Designing a nanobody against a bacterial SWIM-type domain protein

Our target is a bacterial protein containing a SWIM-type domain, and our sequence may be just one domain of it. The site combines a short strand with neighbouring loops and parts of helices. Everything I say about binding rests on a computed assessment of the interface, and the structures too are predicted, not measured.

Here is the target: MPLENDATIAAELKSLGYRNIAAFDEEATGGEAWAYYENSQIENAVVYRNKISGRVGNFFEKYDVRLTLHGQEISSTCTCGSGQHICRHAITLLYGWVNDAADFVNLEDVLIDIAKLDKAHLLNIVANIIQQQPHMADIFLARKKLDWDEIDPEPFP

And here is the starting nanobody: QVQLQESGGGLVQAGGSLRLSCAASGNISSFFFTGWYRQAPGKERELVAGISSTGYPEYADSVKGRFTISRDNAKNTVYLQMNSLKPEDTAVYYCAVTTRRHRFSDDPDAYWGQGTQVTVSS

Predicted structure:
């Protein structure tokens, strides 16, 4: 489905353009993120409602990035540990979104397909994910402190 | 469909030099990333050097200062100049390209050459 016709994607993300990101990049880094974007790959790019995520990096370094749009505001996390509110890797993911949105997998479509599986198969998938990435178990070990029906989980840690 | 052919491998004494070539069937300036990888017996394939579509090179720490990647767009060829070779550089060297910026990590849309053997004797 073409991006502009996908009602599951937030209007804030669909309305972003190159000029919005370039102005933000100039303000935040003096345009540094564009140069980085030109020489980086974006792996496992996912869009989910008002969120985008992916692994951003060059030949030997990769960082996991998550972004959420709240109206005009952007929040992000990145495994680079820079301490900046929004780092060049996060801005790179935004450039990838505005330039190549069709290359992002819509998580809503993935979840619709997964929802067709029975519970046993779903639990096996979760177990396999946790076995491959043990830190993901922390989400479930804290479940007493959270209402699972009210969680707005991020697609990635 | 991209086809890649490596050449320039062989047997060389430690301290010597070799120049590997990777000839491509497509326009190499349109490839997002071209890399040289190597695989020694019993080890996983590892990226050694890469060059982006803008010509930006990057190297593994183990070869930095000794190896140089370069691109000749007119000949549609990427080179790996290997100097000060060591026995631990012994491996099959592969050229690989990705044509796109975006990929999933297990996606098979990278194109690989057949490999060329480099053997560095002491």
């Amino acid at each position: 489905m073409p991006l502009e016709n996908d009602a599951t994607i937030a209007a804030e993300l669909k309305s972003l353009g190159y000029r919005n990101i370039a102005a933000f990049d100039e303000e935040a880094t003096g345009g540094e993120a564009w140069a980085y974007y030109e020489n980086s790959q974006i792996e496992n790019a996912v869009v989910y409602r008002n969120k985008i995520s992916g692994r951003v990096g060059n030949f030997f370094e990769k960082y996991d990035v998550r972004l959420t749009l709240h109206g005009q505001e952007i929040s992000s996390t990145c495994t680079c540990g820079s301490g900046q509110h929004i780092c060049r890797h996060a801005i790179t993911l935004l450039y990838g979104w505005v330039n190549d949105a069709a290359d992002f997998v819509n998580l809503e479509d993935v979840l619709i397909d997964i929802a067709k599986l029975d519970k046993a198969h779903l639990l096996n998938i979760v177990a396999n994910i946790i076995q491959q990435q043990p830190h993901m178990a922390d989400i479930f070990l804290a479940r007493k402190k959270l209402d699972w029906d009210e969680i707005d989980p991020e697609p990635f840690p | 469909q991209v086809q890649l052919q490596e050449s320039g491998g062989g047997l060389v004494q430690a301290g010597g030099s070799l120049r590997l070539s990777c000839a491509a069937s497509g326009n190499i300036s349109s490839f997002f990333f071209t890399g040289w990888y190597r695989q020694a017996p019993g080890k996983e394939r590892e990226l050694v050097a890469g060059i982006s579509s803008t010509g930006y090179p990057e190297y593994a720490d183990s070869v930095k200062g000794r190896f140089t990647i370069s691109r000749d767009n007119a000949k549609n060829t990427v080179y790996l100049q290997m100097n000060s070779l060591k026995p631990e550089d012994t491996a099959v060297y592969y050229c690989a390209v990705t044509t796109r910026r975006h990929r999933f990590s297990d996606d098979p849309d990278a194109y690989w050459g057949q490999g060329t053997q480099v053997t560095v004797s002491s």

Numbering runs sequentially along each chain, without an antibody scheme. The binder's CDR3 lies along the target's strand, Q41 to E43, and reaches toward target D100 through V105. CDR2 and the framework meet target N39, F59 and F60. Each trial mutates the binder and is compared with the best version so far, the working design.

Trial 1. We begin with G50Y in CDR2 and F104Y in CDR3. The glycine grazes target F59, and the phenylalanine rests against target N44 and V105. Predicted affinity decreases. No reliable pose emerges, so I cannot describe new contacts, though one of the tyrosines may simply lack room.

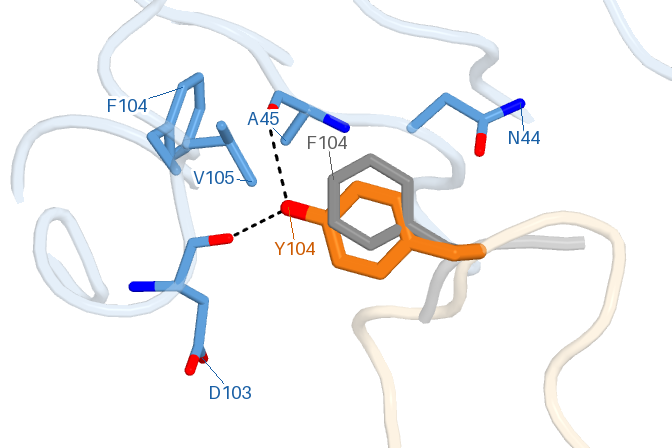
F104Y beside target N44, A45 and V105, with the old side chain gray, the new one orange and target residues blue. Each close-up shows one of several predicted models, with close polar atoms joined by dashes; only those that persist from model to model count as bonds in the text.

Trial 2. Next come E58Q in CDR2 and H102I in CDR3. The glutamate lies against target F59 and F60; the histidine contacts target I42, G96, D100, D103 and F104, hydrogen-bonding to D100. Predicted affinity increases greatly, and both mutations enter the working design. Q58 adds a hydrogen bond to target N58, while I102 keeps most of the histidine's packing without its hydrogen bond. Plausibly, a neutral amide suits the aromatic pair, and isoleucine suits target I42 and F104, but we cannot divide the credit.

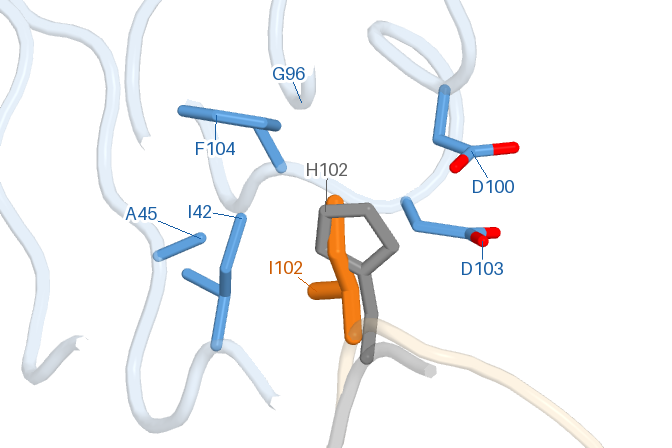
H102I among target I42, D100, D103 and F104.

Trial 3. Now take R101G and F104P, both in CDR3. The arginine packs against target Y37 and hydrogen-bonds to Y37, S40 and, backbone to backbone, I42. The phenylalanine touches target N44, A45 and V105. This variant is predicted to bind far worse, and cannot be placed with confidence. Glycine removes the arginine's reach, and proline may distort the adjoining backbone pairing.

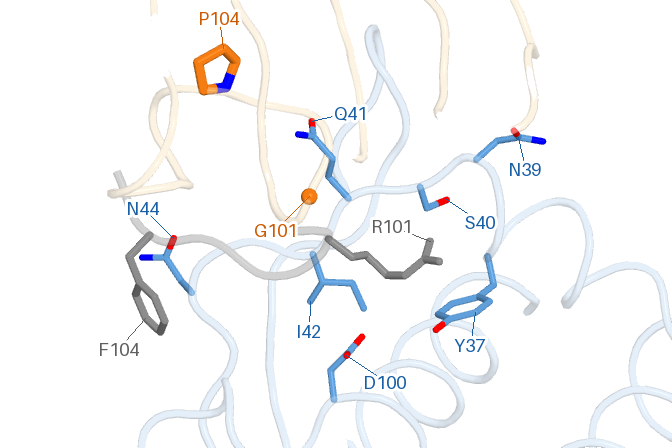
R101G and F104P, overlaid on the earlier pose, with target Y37, S40, I42 and N44.

Trial 4. G50L and S52V both change CDR2, where the glycine skims target F59 and the serine hydrogen-bonds to target N39. Predicted affinity is much lower. L50 now packs against F59, and V52 touches N39 without the hydrogen bond. The contacts hardly explain so large a drop; crowding at position 50 is one possibility.

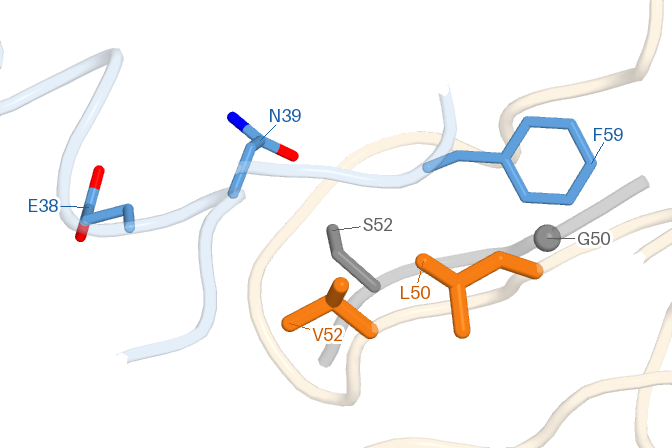
S52V and G50L with target E38, N39 and F59.

Trial 5. Here we pair F33I in CDR1 with S52F. The old phenylalanine contacts target Q41 and F59, and the serine has its bond to N39. Predicted affinity increases, and we keep both. I33 retains the same partners, while F52 spreads across target N39, S40, N58 and F59. Binder Q58 gains a hydrogen bond to the F59 backbone, and binder T98 loses one to Q41. The ring's broad coverage probably outweighs the lost bonds, although I33 may contribute.

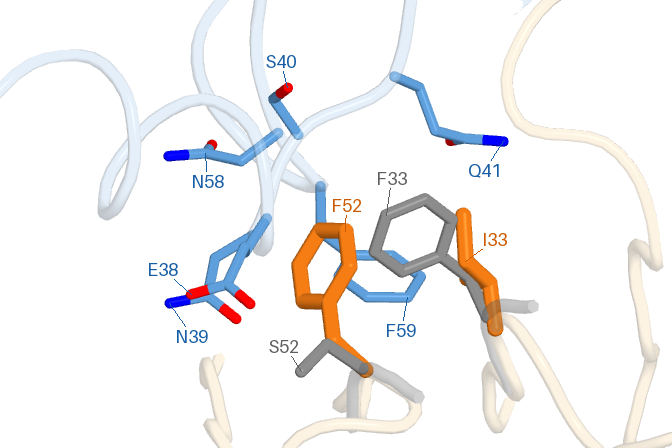
S52F and F33I with target N39, S40, Q41, N58 and F59.

Trial 6. Consider Q58E with F104L. The glutamine lies along target N58, F59 and F60, and the phenylalanine against target N44 and V105. The pair is predicted to bind worse. E58 keeps those contacts and hydrogen-bonds to N58, but L104 only brushes N44. Lost packing seems a likely cause, and the restored negative charge may also cost something.

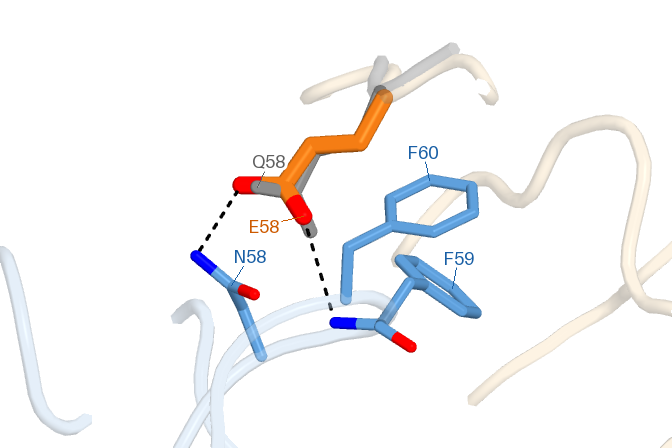
Q58E beside target N58, F59 and F60.

Trial 7. This time the mutations are R101G and R103K. R101 holds target Y37, S40 and I42. R103 pairs its backbone with target I42 and N44 and forms a salt bridge with E43, close to the like-charged target K62. Predicted affinity decreases sharply. K103 keeps the backbone pairing but loses the salt bridge, and G101 makes almost no contact. I suspect mainly the loss of R101's network.

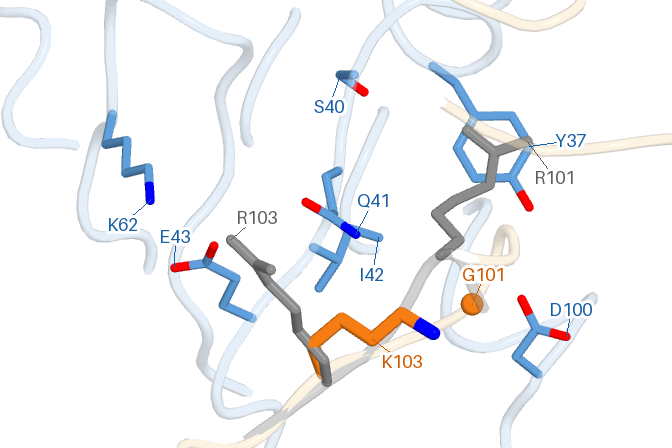
R103K and R101G with target Y37, S40, I42, E43 and K62.

Trial 8. Back in CDR2, we try F52Q and Q58V. Between them, the old residues cover target N39, S40 and N58 through F60. Predicted affinity is far lower. Q52 reaches only N39 and F59, while V58 touches only F60 and loses the hydrogen bond to F59's backbone. Neither reaches N58, so thinner coverage of this loop is the likely problem.

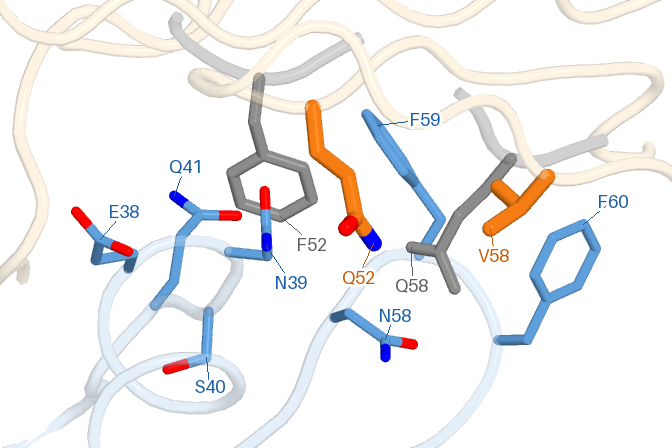
F52Q and Q58V with target N39, S40, N58, F59 and F60.

Trial 9. T34Y changes a CDR1 threonine at the edge of target F59, and R101P replaces the arginine bonded to target Y37, S40 and I42. The result is predicted to bind much worse, with no dependable pose. Proline lacks both the arginine's side chain and a backbone NH, which could undo that network; the bulky tyrosine may also interfere.

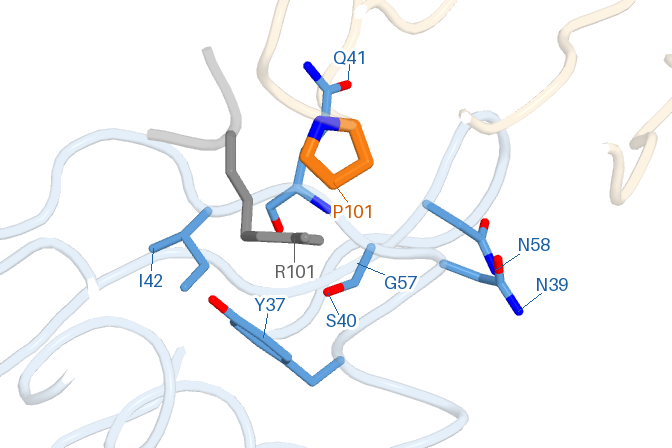
R101P, superimposed on the earlier pose, near target Y37, S40 and I42.

Trial 10. We combine F52L, R100G and F104I. The first ring spans target N39, S40, N58 and F59, the arginine forms a salt bridge with target D103, and the second ring contacts target N44 and V105. Predicted affinity decreases steeply. L52 loses S40 and N58, I104 loses N44, and the salt bridge disappears. Binder R101 also loses a hydrogen bond to Y37. New hydrogen bonds to target Q41 and N44 apparently cannot compensate.

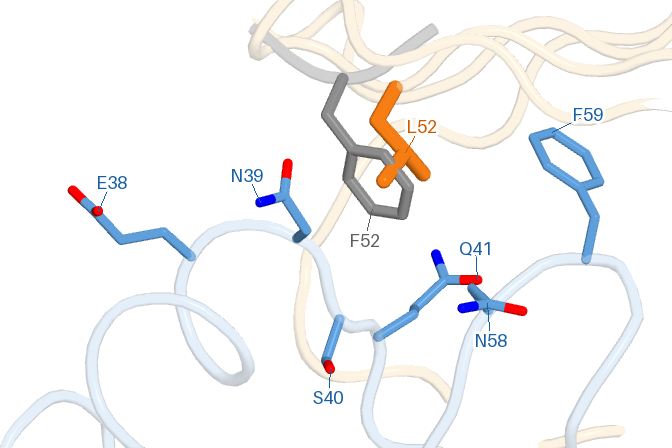
F52L with target N39, S40, N58 and F59.

Trial 11. Now we have F32N in CDR1 and T54L in CDR2. The phenylalanine has no consistent contact, whereas the threonine touches target E38 and hydrogen-bonds to N39. Predicted affinity is lower. N32 also stays clear of the target, and L54 scarcely reaches E38. The missing hydroxyl is a reasonable explanation, though F32 could matter indirectly.

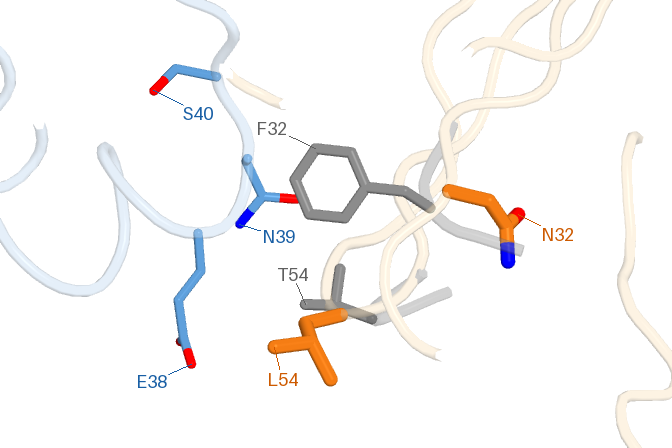
T54L and F32N near target E38, N39 and S40.

Trial 12. G50R, T54I and Y59D all fall in CDR2. The glycine and tyrosine lightly touch target F59 and F60 respectively, and the threonine bonds to N39. This combination is predicted to bind far worse, and its pose is uncertain. Crowding at 50, the lost hydroxyl at 54 or new charges beside the aromatic pair could each be responsible.

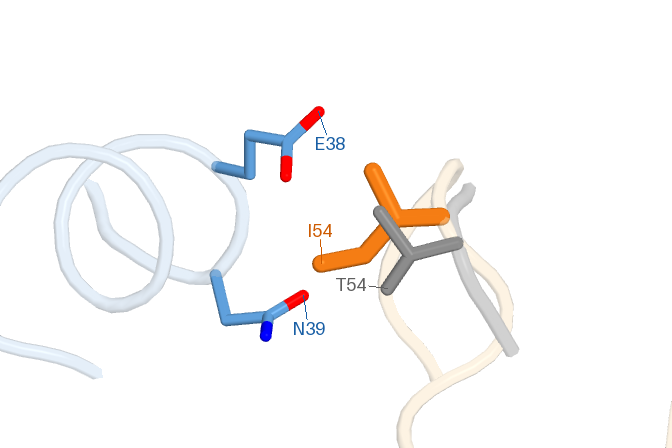
T54I, laid onto the earlier pose, beside target E38 and N39.

Trial 13. Next are G50A, at the glycine bordering target F59, and Y56W, at a CDR2 tyrosine resting on target N39. Predicted affinity is essentially unchanged, and the working design stays. A50 packs against F59 and W56 against N39, while binder F52 loses its contact with N58. A methyl group and a larger ring seem tolerated together, without net benefit.

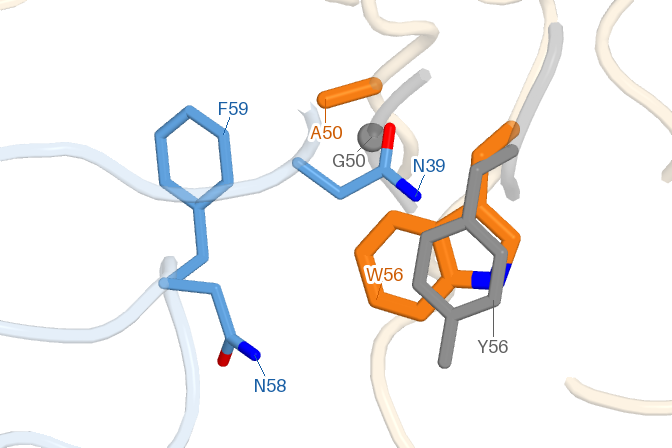
Y56W and G50A with target N39, N58 and F59.

Trial 14. We try I33L with F104L. The isoleucine contacts target Q41 and F59, and the phenylalanine target N44 and V105. Predicted affinity decreases. L33 keeps both partners, but L104 hardly touches either of its own. As in trial 6, this suggests that leucine cannot replace the ring's flat surface.

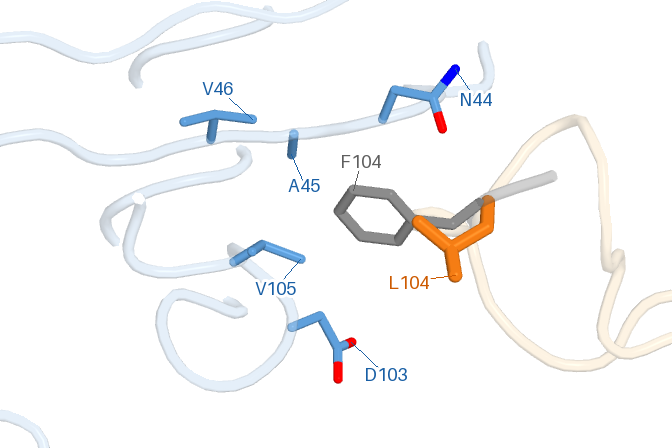
F104L near target N44, A45 and V105.

Trial 15. Here are S29G in CDR1, with R103V and D109Y in CDR3. The serine and aspartate make no lasting target contact, while the arginine pairs with the target's strand and bridges to E43, near K62. Predicted affinity is higher, and all three are kept. V103 preserves the backbone bonds to target I42 and N44 and packs against E43. Valine favors strand geometry and removes the positive charge near K62, which may help. G29 and Y109 remain off the interface, but could contribute indirectly.

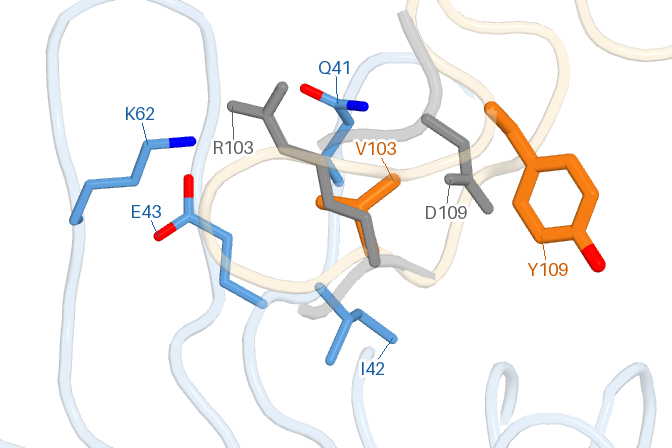
R103V and D109Y with target Q41, I42, E43 and K62.

That gives us the best design overall, carrying S29G, F33I, S52F, E58Q, H102I, R103V and D109Y. It has a confidently modelled interface and is predicted to bind far better than the start.

Its sequence is: QVQLQESGGGLVQAGGSLRLSCAASGNIGSFFITGWYRQAPGKERELVAGIFSTGYPQYADSVKGRFTISRDNAKNTVYLQMNSLKPEDTAVYYCAVTTRRIVFSDDPYAYWGQGTQVTVSS

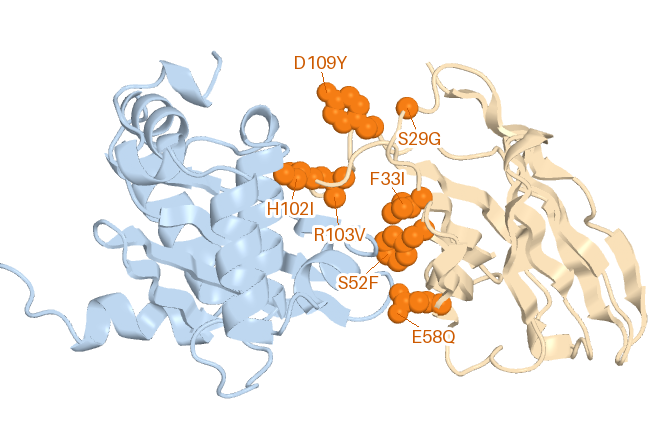
The final complex, with the target pale blue, the binder pale orange and side chains that differ from the start as orange spheres.

So what does this target want? Since mutations always came in groups, each preference is an inference. In CDR3, the predictions favor backbone pairing with target I42 and N44, with valine at binder 103; the salt bridge to E43 appears dispensable. They favor arginine at 101 for target Y37 and S40, hydrophobic isoleucine at 102, and phenylalanine at 104 against target N44 and V105. More tentatively, they favor keeping R100 opposite target D103.

Around target N39, F59 and F60, the predictions favor a broad aromatic at binder 52, a small hydroxyl at 54, neutral glutamine at 58 and isoleucine at 33, with framework L47 and A60 completing the packing. They argue against anything larger than alanine at 50, glycine or proline at 101, and trading the phenylalanines at 52 and 104 for smaller side chains.